The target was a MarR family transcriptional regulator from Natronomonas, possibly a single domain of it: MSTDDPVELGVQLLARLEHAELSLPELIDRIETVSTHPETTRAILEEAERRGHISRDGETVKPVSGQFLSFESEVVTRGGEFECRRCGASISTGYFMKLEAGEHGPFGSSCIRKVTGRE

The starting binder was this nanobody, numbered sequentially along its chain: QVQLQESGGGLVQPGGSLRLSCAASGSITSIYYAGWYRQAPGKQREPVAISLFDSFIFYAEPVKGRFTISRDNAQNKVYLQMNSLKPEDTAVYYCWLGAGSFSDASWGQGTQVTVSS

Predicted starting complex, target first:
């Protein structure tokens, strides 16, 4: 398993979302926490749809998650000096998702909840 | 940096059609993201049509079946074909376009569409 496979990391992120629906801007907001390169974004979207992790419904996308992230066992926190991957803010506690393809983060506490759909 | 120029807005009667154009210039190698948003007086800007690459195209429910987004990559243009126009379609229409990341997408200055008898 390669830790440098952003397509796999992005697909695995999309497989764990809790949102009932996402707008297209919201969907891309989550994907761009993994990579802002457009061809990578295309690959994540296409592969996630092909695997059935997302489906389309008009102007929204519905995640089709088999299992939500367990924040107790699948999210790790670390102290330090970080920049949140979603919003760019300086944070002193980084939250990281433990996905099969690798760790994804850091995030601030509010951003990891927003990205995953946990409120 | 990408610059956008909308055209094709105007006054049209209910049931009529308009074709909006968005010409993109500047340092452009590819158009990955394209969209049209609109803003009516006193309302928030809302999406009308969004095209992610060639394969993810979405329309807002009020315009589905009446509006079509398309693009001409050779001329760096994006279009919105608007058919069966209704008074509630009256708004300033903004082109939105990304040649890099989605978060760095550019906005046009807007073109007025007025649907009135």
């Amino acid at each position: 398993m390669s830790t440098d496979d952003p397509v796999e990391l992005g697909v695995q992120l999309l497989a764990r979302l809790e949102h009932a629906e996402l707008s297209l801007p919201e969907l891309i907001d989550r994907i761009e926490t993994v990579s802002t390169h457009p061809e990578t974004t295309r690959a994540i979207l296409e592969e996630a749809e092909r695997r059935g992790h997302i489906s389309r419904d008009g102007e929204t996308v519905k995640p089709v998650s088999g299992q939500f992230l367990s924040f107790e066992s699948e999210v790790v926190t670390r102290g330090g000096e970080f920049e949140c991957r979603r919003c760019g803010a300086s944070i002193s506690t980084g939250y990281f998702m433990k996905l099969e393809a690798g760790e994804h983060g850091p995030f601030g506490s509010s951003c990891i909840r927003k990205v995953t759909g946990r409120e | 940096q990408v610059q956008l120029q909308e055209s094709g807005g105007g006054l049209v009667q209910p049931g009529g059609s308009l074709r909006l154009s968005c010409a993109a210039s500047g340092s452009i190698t590819s158009i990955y993201y394209a969209g049209w948003y609109r803003q009516a007086p006193g309302k928030q800007r809302e999406p009308v049509a969004i095209s992610l690459f060639d394969s993810f195209i979405f329309y807002a429910e009020p315009v589905k079946g009446r509006f079509t987004i398309s693009r001409d990559n050779a001329q760096n243009k994006v279009y919105l074909q608007m058919n069966s126009l209704k008074p509630e379609d009256t708004a300033v229409y903004y082109c939105w376009l990304g040649a890099g990341s989605f978060s760095d997408a550019s906005w046009g200055q807007g073109t007025q569409v007025t649907v009135s008898s």

Every structure and outcome here was computed rather than measured, with each effect obtained by comparing predicted interfaces.

## Round 1: Positions 53 and 56

F53→S + F56→Y, both in the binder's CDR2, was predicted to be damaging. F53 had lain against target P38, T41, R42 and L45, whereas the small serine only grazed R42 and E46. The tyrosine kept contact with target L45 and R56 and added a hydrogen bond to E49. Lost packing at 53 plausibly outweighed that bond, and the starting design remained the running best.

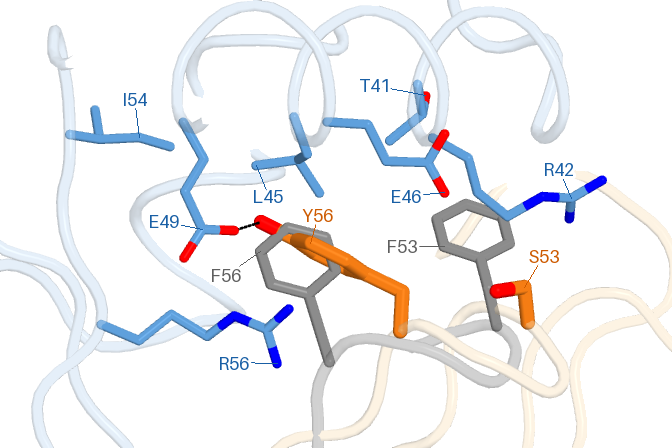
F53→S + F56→Y near target R42, L45, E49 and R56, with old side chains in gray, new ones in orange and target residues in blue. Throughout, dashed lines are the polar contacts of just the one model drawn; the text follows the consensus of the predictions, so the two can differ.

## Round 2: Position 53

F53→V alone was predicted to be severely damaging. The variant could not be placed reliably on the target. Valine is hydrophobic but short, and probably could not span the helical surface from target P38 to L45 as the ring had. F53 stayed.

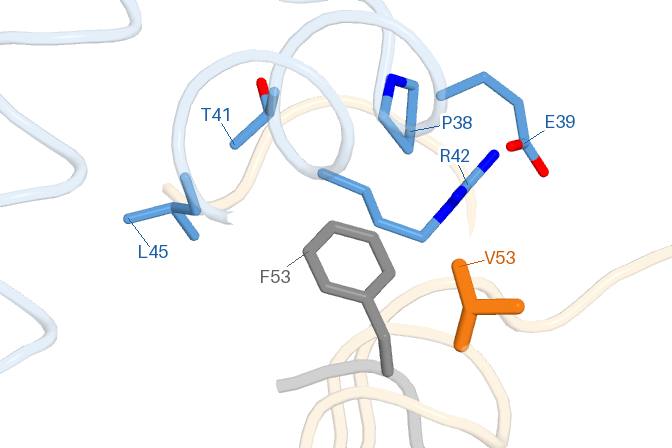
F53→V beside target P38, T41, R42 and L45.

## Round 3: Positions 56 and 103

The prediction for F56→Y + S103→R was advantageous, and this design became the running best. Y56 again hydrogen-bonded to target E49 while resting on L45, E46 and R56. In CDR3, S103 had already hydrogen-bonded to target E32. Arginine kept the backbone bond, added a salt bridge to that glutamate and lay along E32 and T36. Binder S55 lost its backbone bond to target R56. Both edits offered partners to acidic side chains, though their separate contributions were unknown.

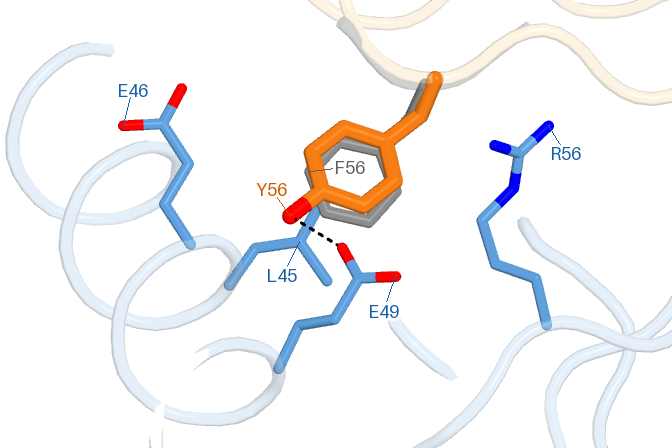
F56→Y among target L45, E46, E49 and R56.

## Round 4: Positions 56 and 101

Y56→R + S101→Y was predicted to be highly damaging and was discarded. No dependable binding arrangement emerged. An arginine at binder position 56 might have paired with target E49, but it removed the ring lying on L45 and put a positive charge near the target's own R56. In CDR3, tyrosine may also have crowded target T36, where S101 had rested.

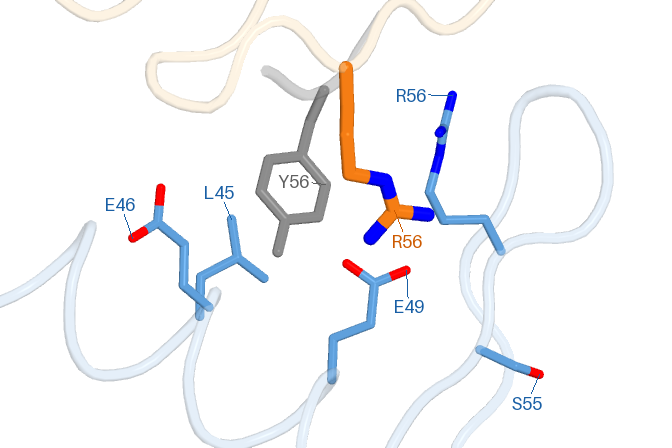
Y56→R, laid onto the earlier design's pose, near target L45, E46, E49 and R56.

## Round 5: Positions 56 and 101

Y56→R + S101→N likewise came out as strongly damaging in the prediction. Even with a smaller replacement beside target T36, the complex remained unresolved. The shared arginine was therefore a natural suspect, although position 101 had changed both times and might simply favor serine. The running best kept Y56 and S101.

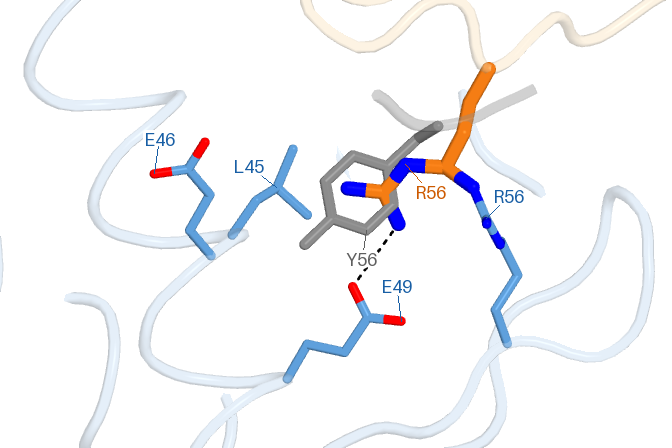
Y56→R with target L45, E46, E49 and R56.

## Round 6: Positions 53 and 102

For F53→Q + F102→N, the predicted effect was very damaging, and neither edit was kept. Binder F53 had covered target P38, T41 and R42, while F102 in CDR3 had touched P25 and I28 and bonded to E32 through its backbone. With polar amides facing both patches, no convincing complex formed. Given round 2, the loss of F53 might have been enough by itself.

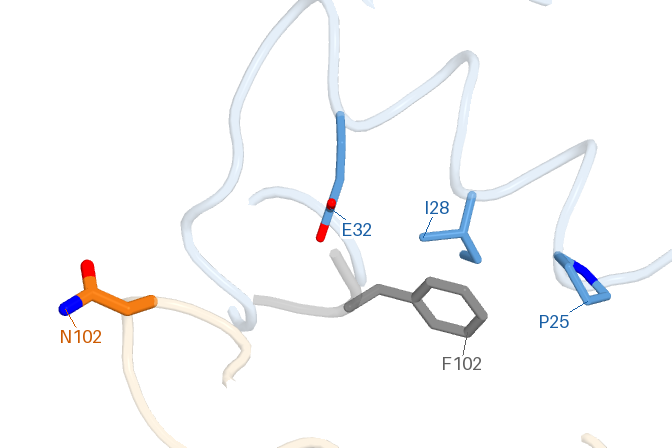
F102→N, superimposed on the earlier design's pose, beside target P25, I28 and E32.

## Round 7: Positions 33 and 101

Y33→Q + S101→D was predicted to be severely damaging and was dropped. The binder's placement became uncertain. Y33, in CDR1, had only brushed target E32, P38 and T41, so its contacts explained little. Aspartate at 101 would have brought negative charge near target T36 and E32, making repulsion one possible cause.

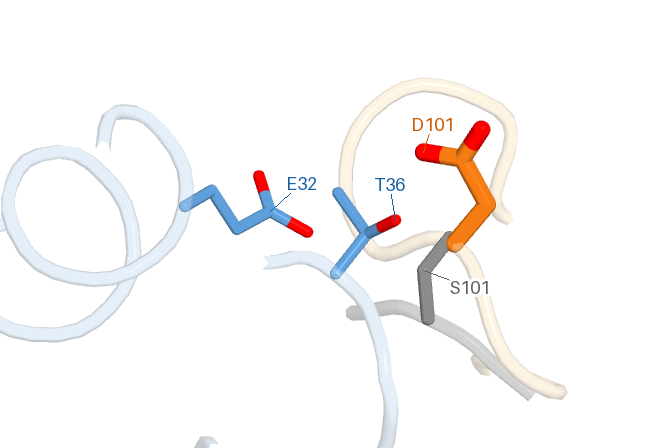
S101→D next to target E32 and T36.

## Round 8: Positions 56 and 102

Y56→F + F102→W proved damaging in the prediction, leaving the running best unchanged. Phenylalanine sat against target L24, L45 and R56 but lacked the hydroxyl that had bonded to E49. Tryptophan reached the same target residues as F102, so its bulk bought no new partners. Binder S55 regained its bond to target R56, but R103 lost its backbone bond to E32 and its contact with T36. Either edit could have been responsible.

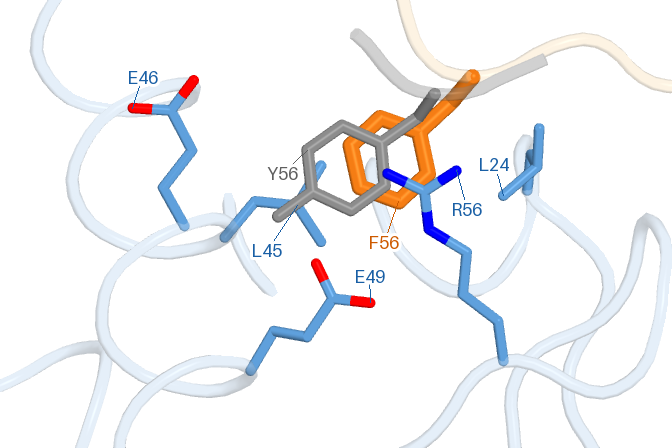
Y56→F amid target L24, L45, E46, E49 and R56.

## Round 9: Positions 33 and 50

Y33→R + I50→K was predicted to be heavily damaging and was set aside. It yielded no trustworthy complex. Binder I50, in CDR2, had nestled against target L24 and P25, nonpolar residues that offer nothing to offset a buried lysine. Arginine added a second charge at the lightly engaged position 33. Positive charge evidently did not help everywhere, despite the target's many acidic residues.

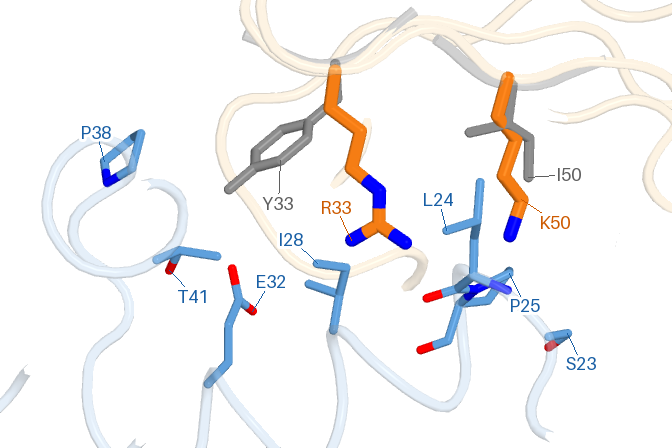
Y33→R + I50→K, overlaid on the earlier design's pose, near target L24, P25, I28, E32 and P38.

## Round 10: Position 53

On its own, F53→S was predicted to be severely damaging, so F53 stayed. Without the ring against target P38, T41 and R42, the binder found no reliable position. This isolated an edit from round 1, although the contacts did not explain why that earlier variant had held a pose. Together with valine, serine suggested that this site needed a large hydrophobic surface.

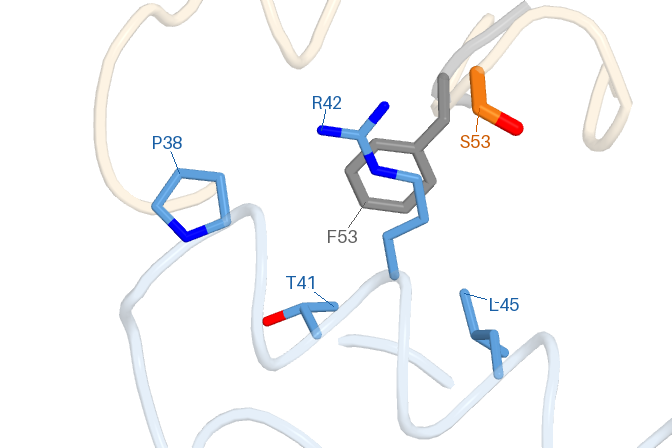
F53→S facing target P38, T41, R42 and L45.

## Round 11: Positions 57 and 58

I57→V + F58→Q, in CDR2, was predicted to be advantageous and gave a new running best. Position 57 hardly met the target before or after. F58 had leaned on target L24, R56, E59 and V61. Glutamine instead touched S23, L24 and E59 and hydrogen-bonded to the backbones of L24 and E59, while binder S55 recovered its bond to target R56. Exposed backbone suits an amide, which can both donate and accept hydrogen bonds. Q58 thus seemed the likelier contributor, though it was not tested alone.

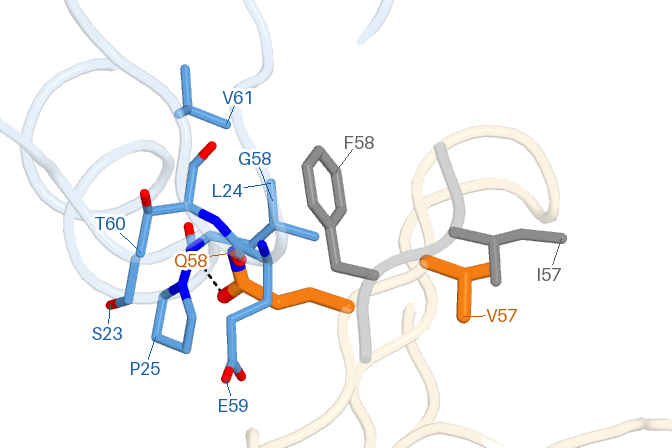
I57→V + F58→Q near target S23, L24, E59 and V61.

## Round 12: Positions 56 and 102

A strongly damaging effect was predicted for Y56→G + F102→D, and the pair was rejected. No credible pose remained. Glycine stripped away the side chain that had touched target L24, L45, E46 and R56 and bonded to E49. Aspartate placed a charge beside nonpolar target I28 and close to acidic E32. Either change could have undone the interface.

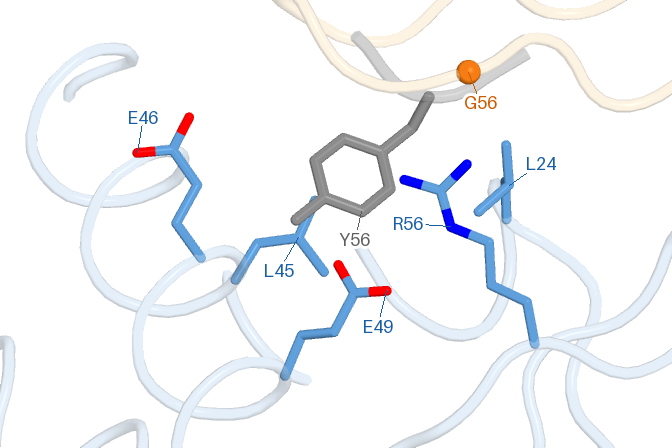
Y56→G, placed on the earlier design's pose, with target L24, L45, E46, E49 and R56.

## Round 13: Position 102

F102→A was predicted to be advantageous, and it was carried into the running best. Alanine gave up target P25 but kept the contact with I28 and the backbone bond to E32. Binder Y33 now settled against target I28, while L52 lost that contact. The smaller side chain may have let its neighbors fit better. The ring was therefore dispensable, and its loss alone was unlikely to explain rounds 6 and 12.

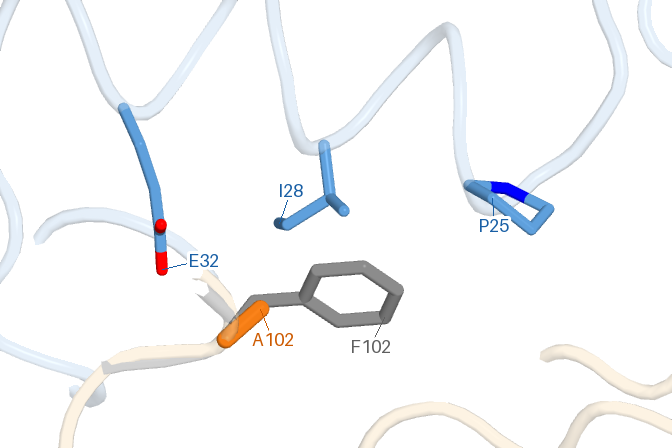
F102→A beside target P25, I28 and E32.

## Round 14: Positions 53 and 103

F53→S + R103→S was predicted to be highly damaging and went no further. The binder could not be docked with confidence. It had lost both the ring over target P38, T41, R42 and L45 and the arginine that formed a salt bridge with E32 and reached the backbone of R85. Because F53→S had been so costly alone, this said little about position 103.

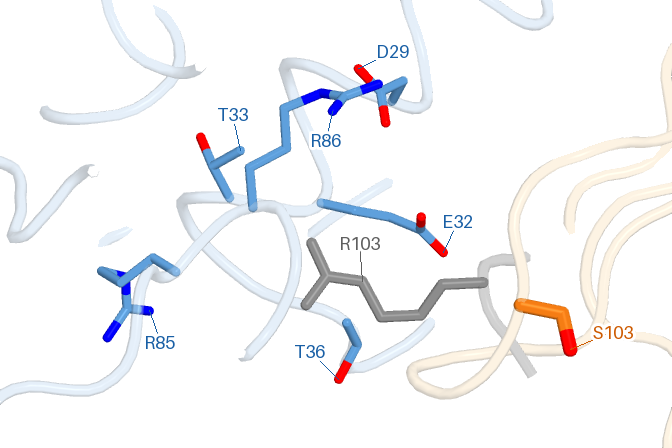
R103→S near target E32, T36 and R85.

## Round 15: Positions 32 and 56

With Y32→F + Y56→H, the prediction was damaging, and both tyrosines were retained. In CDR1, phenylalanine still rested on target P38 but could not make Y32's hydrogen bond to E39. Histidine preserved the bond to target E49 and the contacts with L45 and R56, yet no longer reached L24. Each edit removed one interaction, and either loss might have mattered.

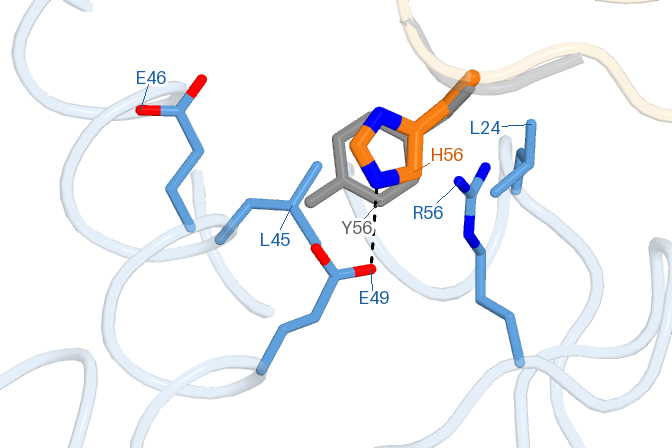
Y56→H among target L24, L45, E49 and R56.

## Round 16: Positions 33 and 103

Y33→T + R103→G was predicted to be severely damaging, so the running best stood. The complex again had no well-defined arrangement. Threonine probably fell short of target I28, which Y33 had come to touch. Glycine removed the salt bridge to target E32 and the packing on T36, and may have loosened CDR3. The two effects could not be separated.

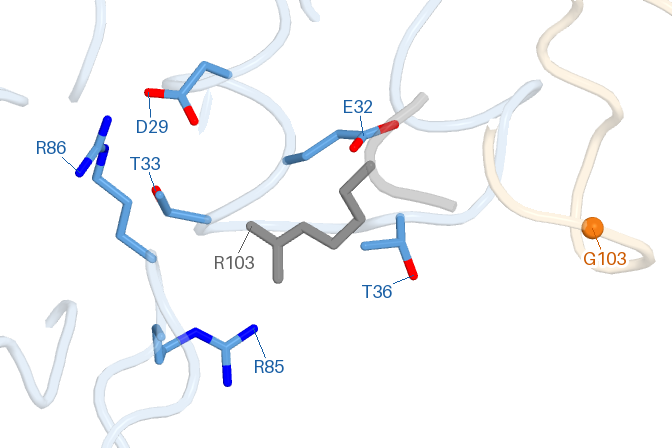
R103→G, mapped onto the earlier design's pose, near target E32, T36 and R85.

## What the predictions favored

The best design came from round 13 and carried F56→Y + I57→V + F58→Q + F102→A + S103→R. It was predicted to be far better than the start, with moderate confidence in its interface.

Its sequence was: QVQLQESGGGLVQPGGSLRLSCAASGSITSIYYAGWYRQAPGKQREPVAISLFDSYVQYAEPVKGRFTISRDNAQNKVYLQMNSLKPEDTAVYYCWLGAGSARDASWGQGTQVTVSS

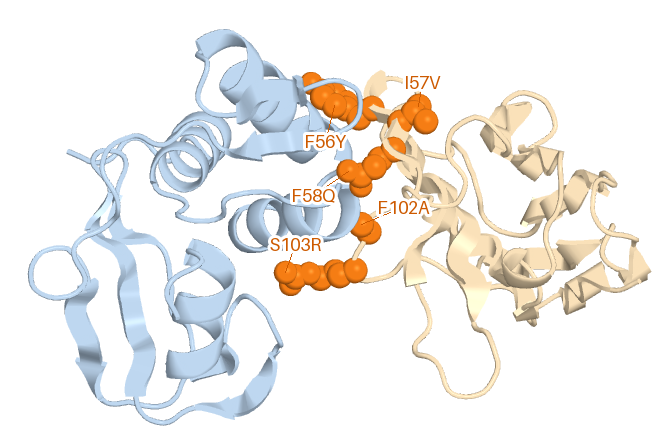
The whole final complex, with the target pale blue, the binder pale orange and side chains that differ from the start as orange spheres.

The predictions favored a large hydrophobic ring at binder position 53, spanning target P38, T41, R42 and L45. They also favored a small nonpolar residue at 102, touching target I28 while its backbone bonded to E32. Single edits supported both preferences.

The other preferences rested on paired edits and were less certain. Tyrosines at binder positions 56 and 32 combined packing with hydrogen bonds to target E49 and E39, respectively. Glutamine at 58 engaged the target's backbone at L24, and arginine at 103 paired with target E32. Binder I50 and Y33 covered the nonpolar target residues L24, P25 and I28, with a small serine at 101 beside T36.

The clearest thing to avoid was a smaller side chain at binder position 53. More tentatively, the predictions disfavored charge at 33, 50 or 56, acidic residues at 101 or 102 near target E32, and glycine in place of the long side chains at 56 and 103.